# Mutational analysis of a nanobody designed against a plasmid stabilization protein

The target was a plasmid stabilization protein from Campylobacterota, or possibly one domain of it.

Target sequence: MEQSVRFDLEFDVIVQFIAKDSPLRALKFFDEVIDKIENIPNNPYAYRKKENAIDKNVRELIYKGYTIPFEIDNKKQKIIILGIFNQNLWE

Starting nanobody (VHH), numbered sequentially along the chain: DVQLVESGGGLVHPGGSLRLSCAASGRTLGIYMMGWFRQAPGKDREFVAAIIWSRGRTYYADSVQGRFTISRDNDKNSVYLQMNSLKPEDTAVYYCAARARGRDSSSTELFQYWGRGTQVTVSS

Predicted starting complex, target first:
């Protein structure tokens, strides 16, 4: 399991945004996301594919309105967390 | 499997300062978050401050923002709470708490491990 620099930066921004309202809610969200991504290796192919089928090795974890794309690297037998973003930009 | 030991509590006059320490020992691998809570007699335990290992981010309750500073020792599994400009309402037992990956996470509680606490008394 690997977390990309992009994921770390995007995640930090989201956690800091939540913390402006409630530090405890931000800490809990941080922990919940970590728990969700640590579960990915248990069944990585159970997650839905990215919209375009161009990249067959990329799947998505959806949690609380956030999309967490990850890559299944079969050569190195590891999961790479690519980012975290909010799908619903207009709501 | 993780033991947390607080120290540095005591009696101090209003406006004074104290520095609390918390040392983690045992199976400390995987700890990624530590924090401080406090409980005054007859009140619910309340959040004071926390630090996340990733990027060293710190978080504070509104009641202590600007007066308290949480920090950690990079070479040790220790966190500190520098408490400045202390007020009588800061009087409480202060508890250190920790969260580690891959542990008993079935509970709804964010923090899995707790120290026994250290008394802080702010009085004239």
């Amino acid at each position: 399991m690997e977390q990309s620099v992009r994921f770390d930066l995007e995640f930090d921004v989201i956690v800091q945004f939540i913390a402006k309202d409630s530090p405890l809610r931000a800490l809990k969200f941080f922990d919940e996301v970590i728990d969700k991504i640590e579960n990915i290796p248990n069944n990585p192919y159970a997650y839905r594919k990215k919209e375009n089928a161009i990249d067959k090795n990329v799947r998505e974890l959806i949690y609380k309105g956030y999309t967490i794309p990850f890559e299944i690297d079969n050569k190195k037998q590891k999961i790479i967390i690519l980012g975290i973003f909010n799908q619903n930009l207009w709501e | 499997d993780v033991q947390l030991v607080e120290s540095g509590g005591g009696l101090v006059h209003p406006g004074g300062s104290l520095r609390l320490s918390c040392a983690a020992s045992g199976r400390t691998l995987g700890i990624y978050m530590m924090g401080w809570f406090r409980q005054a007699p007859g009140k619910d335990r309340e959040f004071v401050a926390a630090i996340i290992w990733s990027r060293g981010r710190t978080y504070y309750a509104d009641s202590v923002q600007g007066r308290f500073t949480i920090s950690r020792d990079n070479d040790k599994n220790s966190v500190y709470l520098q408490m400045n400009s202390l007020k009588p309402e800061d009087t409480a037992v202060y508890y250190c708490a920790a969260r580690a990956r891959g542990r008993d996470s079935s509970s709804t509680e964010l923090f899995q491990y707790w120290g026994r606490g250290t008394q802080v008394t702010v009085s004239s």

All structures and binding outcomes were predictions from modelled interfaces, not measurements.

## I52V/R99K

The predicted binding call for I52V/R99K was no change. In CDR2, Ile52 had rested against target Leu27 and Phe30, whereas the shorter valine reached only Phe30, which binder Ser54 now also touched. In CDR3, Arg99 had formed salt bridges with target Asp31 and Asp35, and lysine kept the one to Asp31. Framework Phe47 lost contact with target Pro23. These conservative mutations appeared to be tolerated together, and the starting design remained the template, the best design so far and the basis of the next candidate.

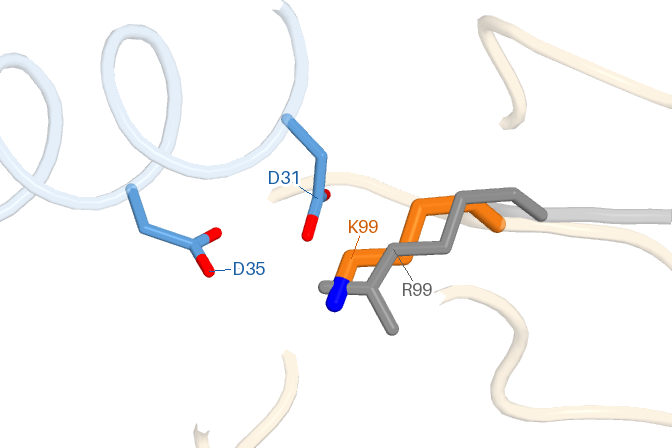
R99K is shown near target Asp31 and Asp35, with the old side chain in gray, the new one in orange and target residues in blue. Here and below, any dashes link polar atoms that lie close in one sampled model; the text follows the consensus of the predictions, so the two can differ.

## R57S/S107G

After R57S/S107G, the predicted affinity for the target was higher. Arg57 in CDR2 had lain against target Asp12 and Gln16, forming a salt bridge with the aspartate, while serine made no lasting contact. CDR3 position 107 had no stable contact before or after. Nearby, binder Arg55 gained hydrogen bonds to target Gln3 and the Asp8 backbone, along with contact with Phe30. Removing one arginine may have let its neighbour settle, although the effects of the two mutations could not be separated. Both were carried forward.

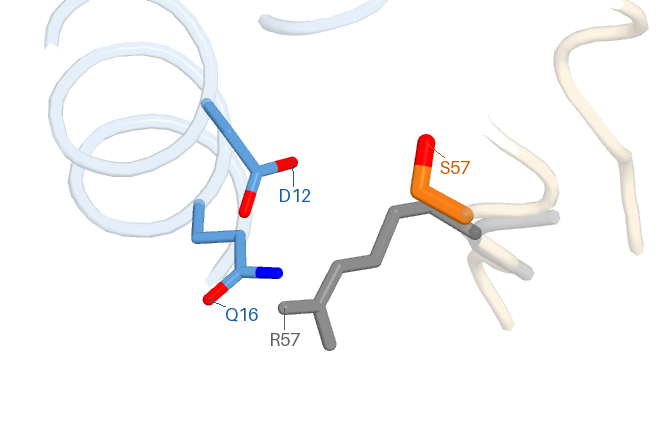
R57S is shown with target Asp12 and Gln16.

## R99K/T108S

The modelled affinity conferred by R99K/T108S roughly equalled that of the template, which was retained. Lysine preserved the salt bridge from binder position 99 to target Asp31, and serine at CDR3 position 108 only grazed target Lys28, as threonine had. Binder Arg101 lost its packing against target Glu38. Either positive side chain seemed adequate at position 99.

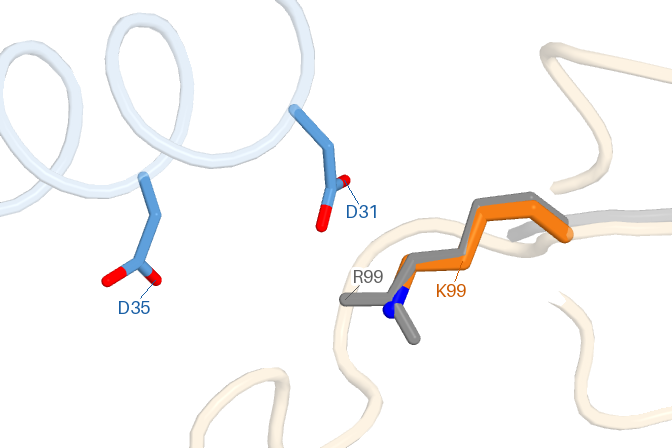
R99K is shown beside target Asp31 and Asp35.

## L110N

The computed binding call for L110N was a loss. Leu110 in CDR3 had nestled against Leu27, Lys28 and Asp31 on a target helix. Asparagine retained only the Lys28 contact and added a hydrogen bond to the backbone of target Leu24. New contacts elsewhere, including binder Phe111 against target Leu27, did not compensate. A polar amide was probably a poor substitute for the nonpolar surface of leucine, and the mutation was dropped.

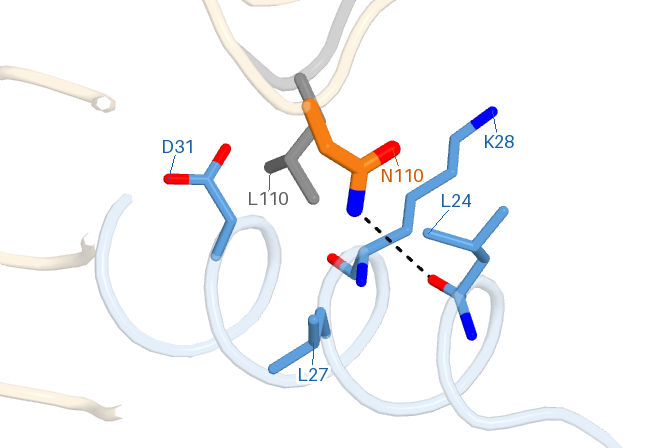
L110N is shown among target Leu24, Leu27, Lys28 and Asp31.

## Y59R

After Y59R, the predicted affinity was far lower. Tyr59 in CDR2 had covered a nonpolar patch formed by target Val15, Ala19 and Leu27. The candidate could not be placed reliably on the target, so its contacts were unknown. Exchanging an aromatic ring for a flexible, charged chain plausibly disrupted the fit over this patch. The template kept Tyr59.

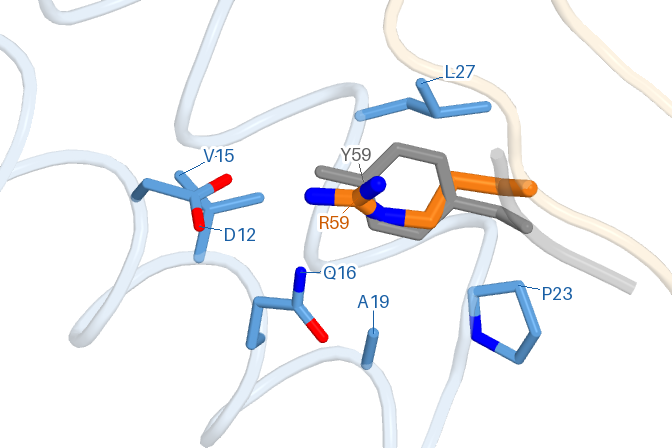
Y59R is shown with target Asp12, Val15, Gln16, Ala19, Pro23 and Leu27.

## A50V

The expected affinity of A50V trailed that of the template. Alanine and valine at this CDR2 position both touched target Leu27. The candidate also gained a contact between binder Met33 and target Phe30, and a salt bridge between binder Arg99 and target Asp35, so the contacts did not explain the loss. Crowding by the branched side chain was one possibility. Ala50 stayed.

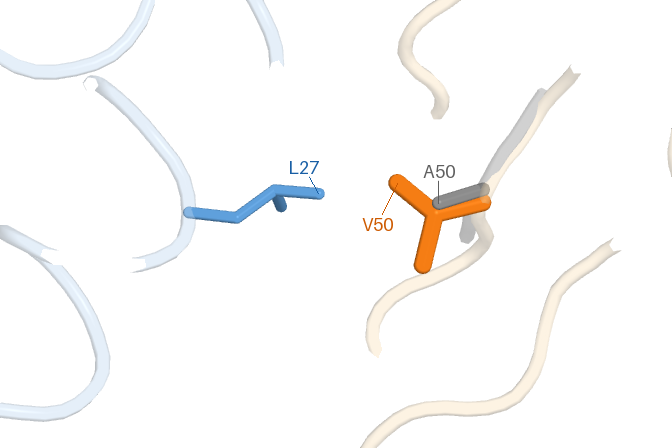
A50V is shown next to target Leu27.

## M33G

For M33G, the predicted binding call was a loss. Met33 in CDR1 had leaned on target Leu27, which glycine, having no side chain, did not reach. Binder Phe47 and Ala50 also lost Leu27, and binder Tyr32 lost target Phe30. New contacts from binder Ser57, Arg99 and Leu110 did not make up the difference. Methionine thus appeared to support the wider nonpolar cluster around target Leu27, and it was retained.

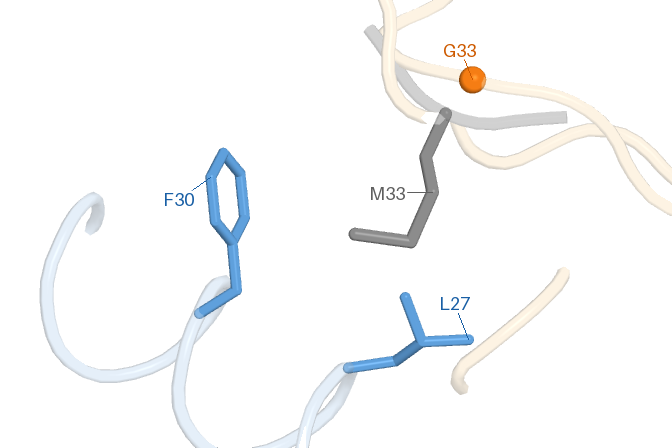
M33G is shown with target Leu27 and Phe30.

## Y32N

After Y32N, the computed affinity was about the same. Tyr32 in CDR1 had lain against target Phe30 and Asp31 and formed a hydrogen bond to the latter. Asparagine kept only the hydrogen bond. Binder Met33 and Arg99 gained contact with target Asp31, while binder Arg101 formed a salt bridge to it and lost its packing against target Glu38. The ring seemed dispensable, perhaps because these neighbours compensated. The template was unchanged.

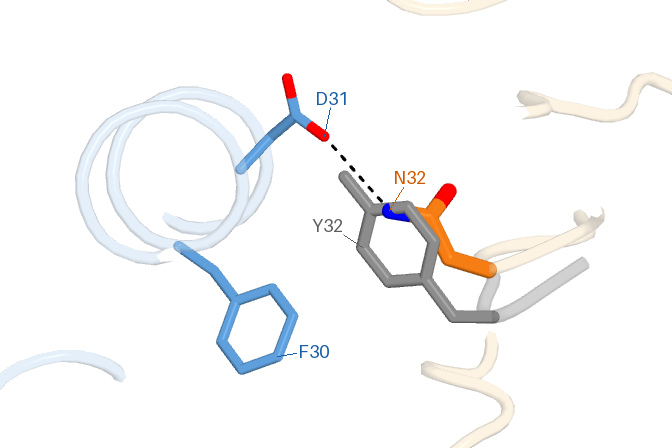
Y32N is shown beside target Phe30 and Asp31.

## T108V

The predicted affinity conferred by T108V was comparable to that of the template. Binder Thr108 had only brushed target Lys28, and valine made no persistent contact. Replacing a hydroxyl with a methyl group probably mattered little at the margin of the interface, and the mutation was not adopted.

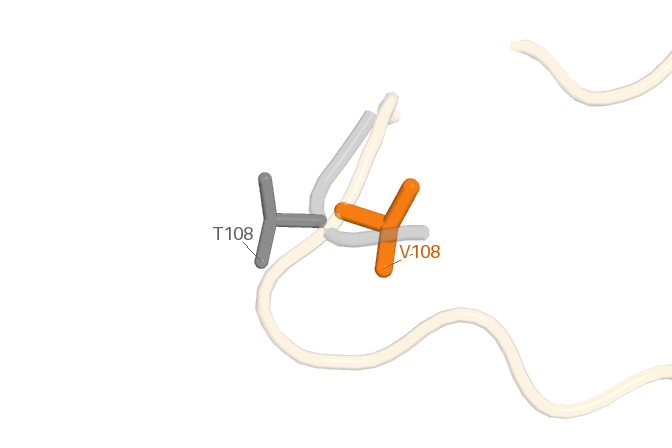
T108V is shown with no target residue close enough to be drawn.

## M33D

The modelled binding call for M33D was a large loss. Aspartate gave up the methionine's contact with target Leu27 and placed a negative charge near target Asp31. Binder Phe47 also lost Leu27, while binder Tyr32 left target Phe30 and moved its hydrogen bond from Asp31 to Asp35. The penalty exceeded that of glycine, suggesting that a poorly placed charge added to the cost of lost nonpolar packing. Met33 again remained.

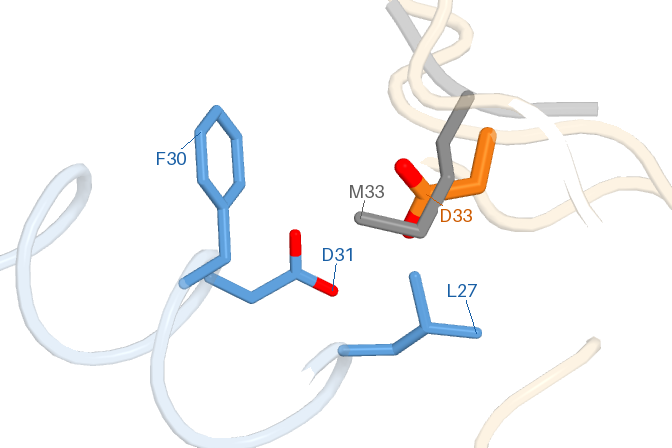
M33D is shown among target Leu27, Phe30 and Asp31.

## R101W/L110Y

After R101W/L110Y, the expected affinity was much lower. In the template's CDR3, Arg101 had formed a salt bridge with target Glu38, and Leu110 had fitted against target Leu27, Lys28 and Asp31. No dependable binding arrangement emerged with large aromatic residues at both positions. Lost charge pairing, added bulk or both could have been responsible, and neither mutation was kept.

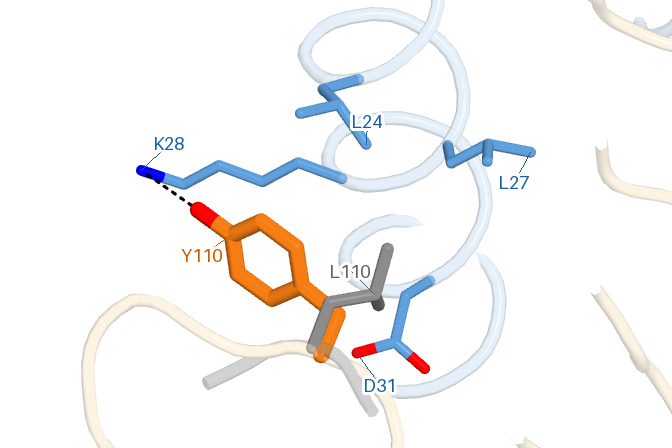
L110Y is shown with target Leu24, Leu27, Lys28 and Asp31.

## L110G

The computed affinity of L110G fell far behind that of the template. Glycine maintained none of the leucine's contacts with target Leu27, Lys28 and Asp31, and a new hydrogen bond from binder Ser57 to target Asp12 did not offset this. Removing the side chain presumably left a gap against the target helix. The candidate was discarded.

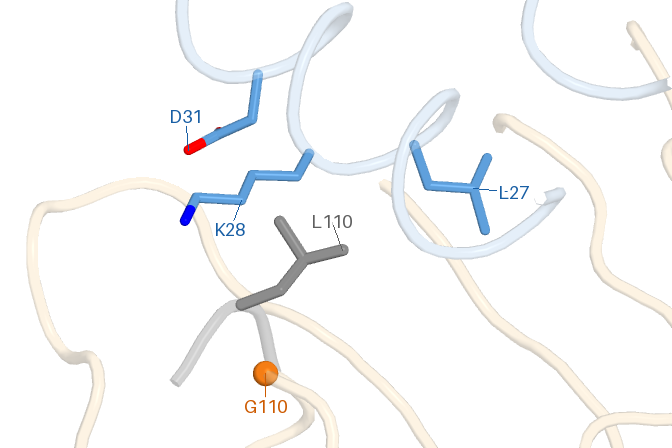
L110G is shown near target Leu27, Lys28 and Asp31.

## L110Y

The predicted binding call for L110Y alone was a large loss. Tyrosine still touched target Leu27 and Lys28 and formed a hydrogen bond to the Leu27 backbone, but the contact with Asp31 disappeared. Its long, rigid side chain probably fitted poorly in the space that leucine had filled. This mutation could therefore have accounted for the R101W/L110Y result, although the effect of R101W remained unknown. Leu110 was kept.

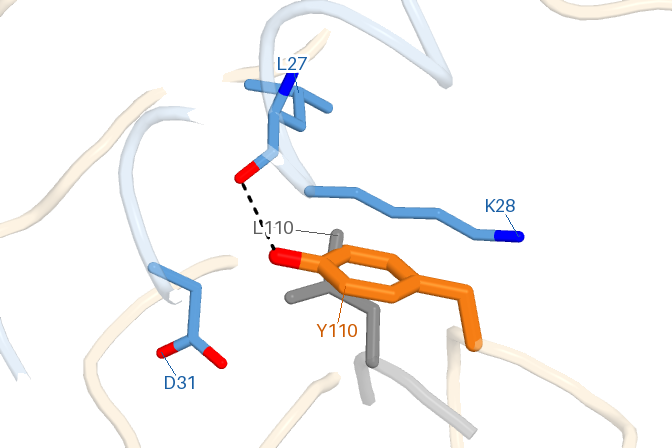
L110Y is shown beside target Leu27, Lys28 and Asp31.

## L110S

After L110S, the modelled affinity was lower, and the template stood. Serine only skimmed target Leu27 and Lys28 and no longer reached Asp31. As with asparagine, binder Phe111 gained contact with target Leu27 and binder Arg99 with target Asp31, which may explain why these polar residues cost less than glycine or tyrosine. Together, the variants suggested a preference for a medium-sized aliphatic side chain at position 110.

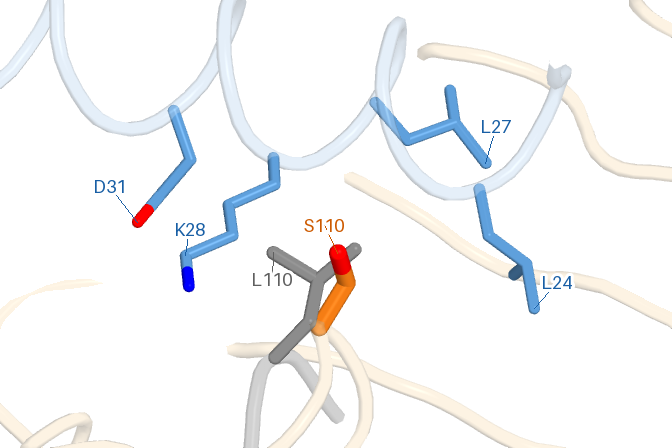
L110S is shown among target Leu24, Leu27, Lys28 and Asp31.

## Y32E

The predicted affinity conferred by Y32E exceeded that of the template. Glutamate stayed against target Phe30 and Asp31, but it lost the tyrosine's hydrogen bond and brought a like charge close to Asp31, ordinarily an unfavorable arrangement. However, binder Arg101 gained a salt bridge to that aspartate and a hydrogen bond to its backbone, and binder Arg99 settled against it. The arginines may have offset the repulsion. Similar arginine contacts had accompanied Y32N without a gain, so the retained Phe30 contact may also have mattered. Y32E joined R57S/S107G in the template.

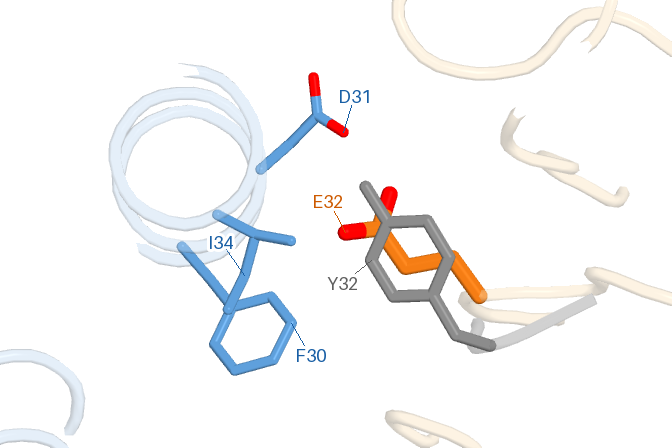
Y32E is shown with target Phe30, Asp31 and Ile34.

## R55A

The computed binding call for R55A was no change. Arg55 in CDR2 had formed salt bridges with target Asp8 and Asp12, made hydrogen bonds to Gln3 and the Asp8 backbone, and touched Phe30. Alanine lost all of these. The network apparently gave little net benefit, perhaps because immobilizing an arginine and stripping water from its charge cost about as much as the bonds returned. The mutation was not carried forward.

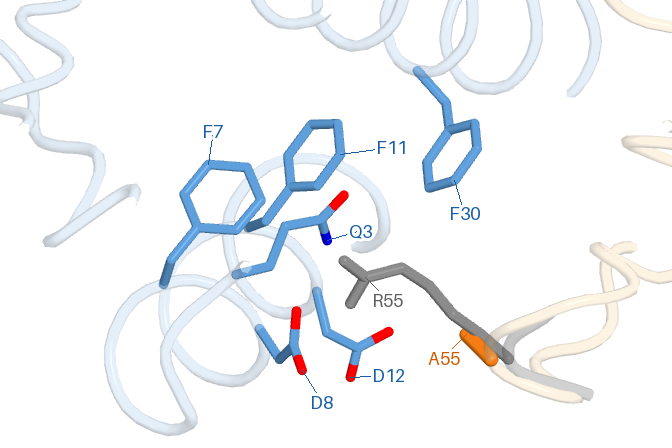
R55A is shown with target Gln3, Phe7, Asp8, Phe11, Asp12 and Phe30.

## R55Y

After R55Y, the predicted affinity was higher. Tyrosine gave up the arginine's salt bridges and its bond to target Gln3, but lay against target Asp8, Phe11, Asp12 and Phe30 and formed a hydrogen bond to Asp8. Binder Ser57 gained a hydrogen bond to target Asp12, while binder Tyr59 lost contact with target Gln16 and binder Arg101 lost its bond to the target Asp31 backbone. Since alanine had been neutral, the gain probably came from what tyrosine added, notably a ring against the target phenylalanines. This candidate became the template.

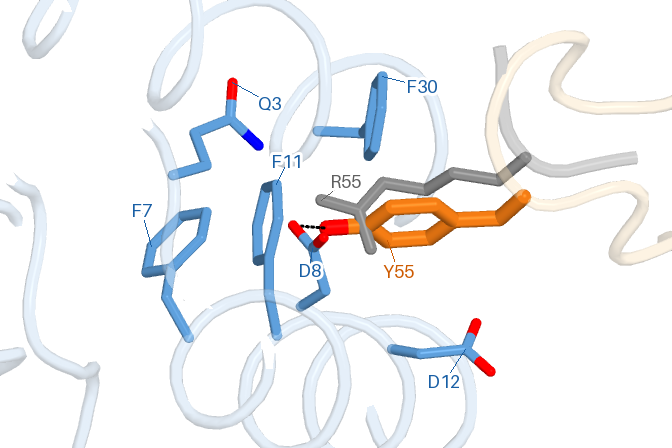
R55Y is shown among target Gln3, Phe7, Asp8, Phe11, Asp12 and Phe30.

## A50S

The expected affinity of A50S approximately matched that of the template, which kept its alanine. Serine preserved the contact with target Leu27, and binder Tyr59 regained contact with target Gln16. Taken with the loss for valine, this suggested that small size mattered more than polarity at position 50.

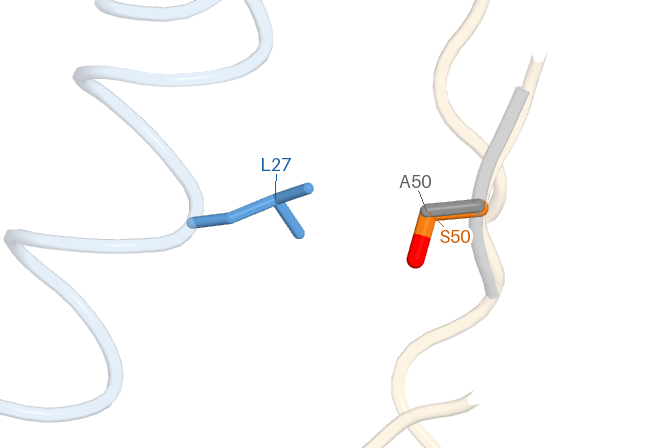
A50S is shown beside target Leu27.

## Y55R/G102D

The modelled binding call for Y55R/G102D was a loss. The restored arginine recovered its salt bridges to target Asp8 and Asp12 and its earlier hydrogen bonds, but lacked the tyrosine's contact with target Phe11. Binder Ser57 lost its bond to target Asp12, and framework Phe37 left target Leu24. CDR3 position 102 made no stable contact as either glycine or aspartate. The result was consistent with undoing R55Y, though an indirect effect of G102D could not be excluded. Neither mutation was adopted.

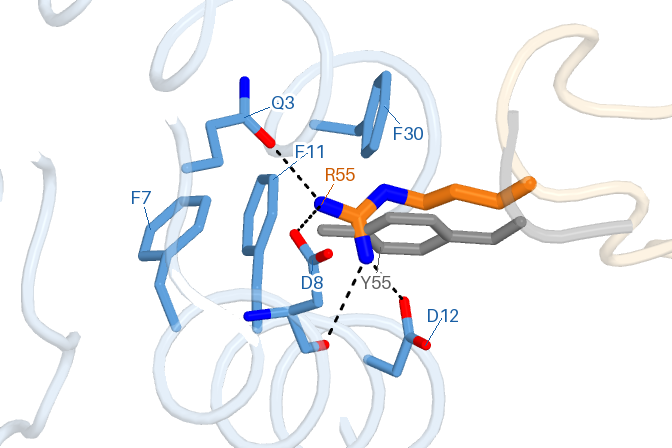
Y55R is shown near target Gln3, Phe7, Asp8, Phe11, Asp12 and Phe30.

## Y32E/R55Y/R57S/S107G and the preferences of the target

The best design overall carried Y32E/R55Y/R57S/S107G. It was predicted to bind far better than the starting nanobody, and its interface was modelled with confidence.

Final sequence: DVQLVESGGGLVHPGGSLRLSCAASGRTLGIEMMGWFRQAPGKDREFVAAIIWSYGSTYYADSVQGRFTISRDNDKNSVYLQMNSLKPEDTAVYYCAARARGRDSSGTELFQYWGRGTQVTVSS

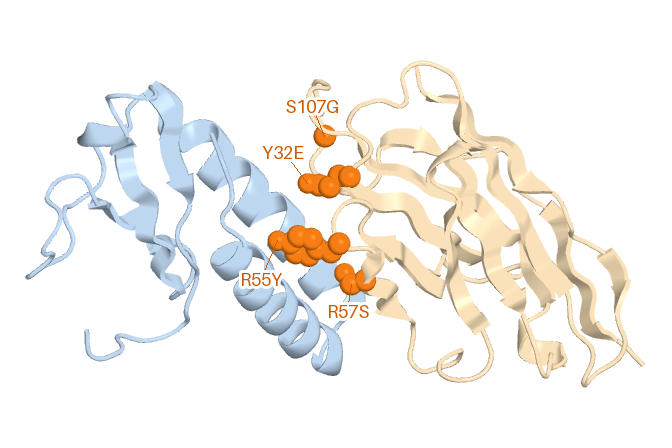
The whole final complex is shown with the target in pale blue, the binder in pale orange and the side chains that differ from the start as orange spheres.

The predictions favored a closely fitted nonpolar surface around target Leu27, supplied by binder Met33, Phe47, Ala50, Ile52, Tyr59 and Leu110. Methionine at position 33, tyrosine at 59 and leucine at 110 outperformed every replacement tried, and position 50 was best kept small. Framework Phe37 and Phe47 extended this surface over target Leu24, although neither was mutated.

Beside this core, the favored designs kept positive charges at binder positions 99 and 101, facing the acidic stretch of target Asp31, Asp35 and Glu38. Lysine was tolerated at 99, whereas Arg101 was never changed alone. Glutamate was preferred at binder position 32, possibly because those arginines balanced its charge. At binder position 55, the predictions favored a tyrosine that both met target Phe11 and Phe30 and formed a hydrogen bond to Asp8. Binder Ser57 and Gly107 helped as a pair, while position 108 made little difference.

The changes to avoid, according to the predictions, were glycine or aspartate at binder position 33, the extra bulk of valine at 50, arginine at 59, and a smaller, polar or bulky aromatic replacement at 110. Extra hydrogen bonds and salt bridges did not compensate for disturbing the fit around target Leu27.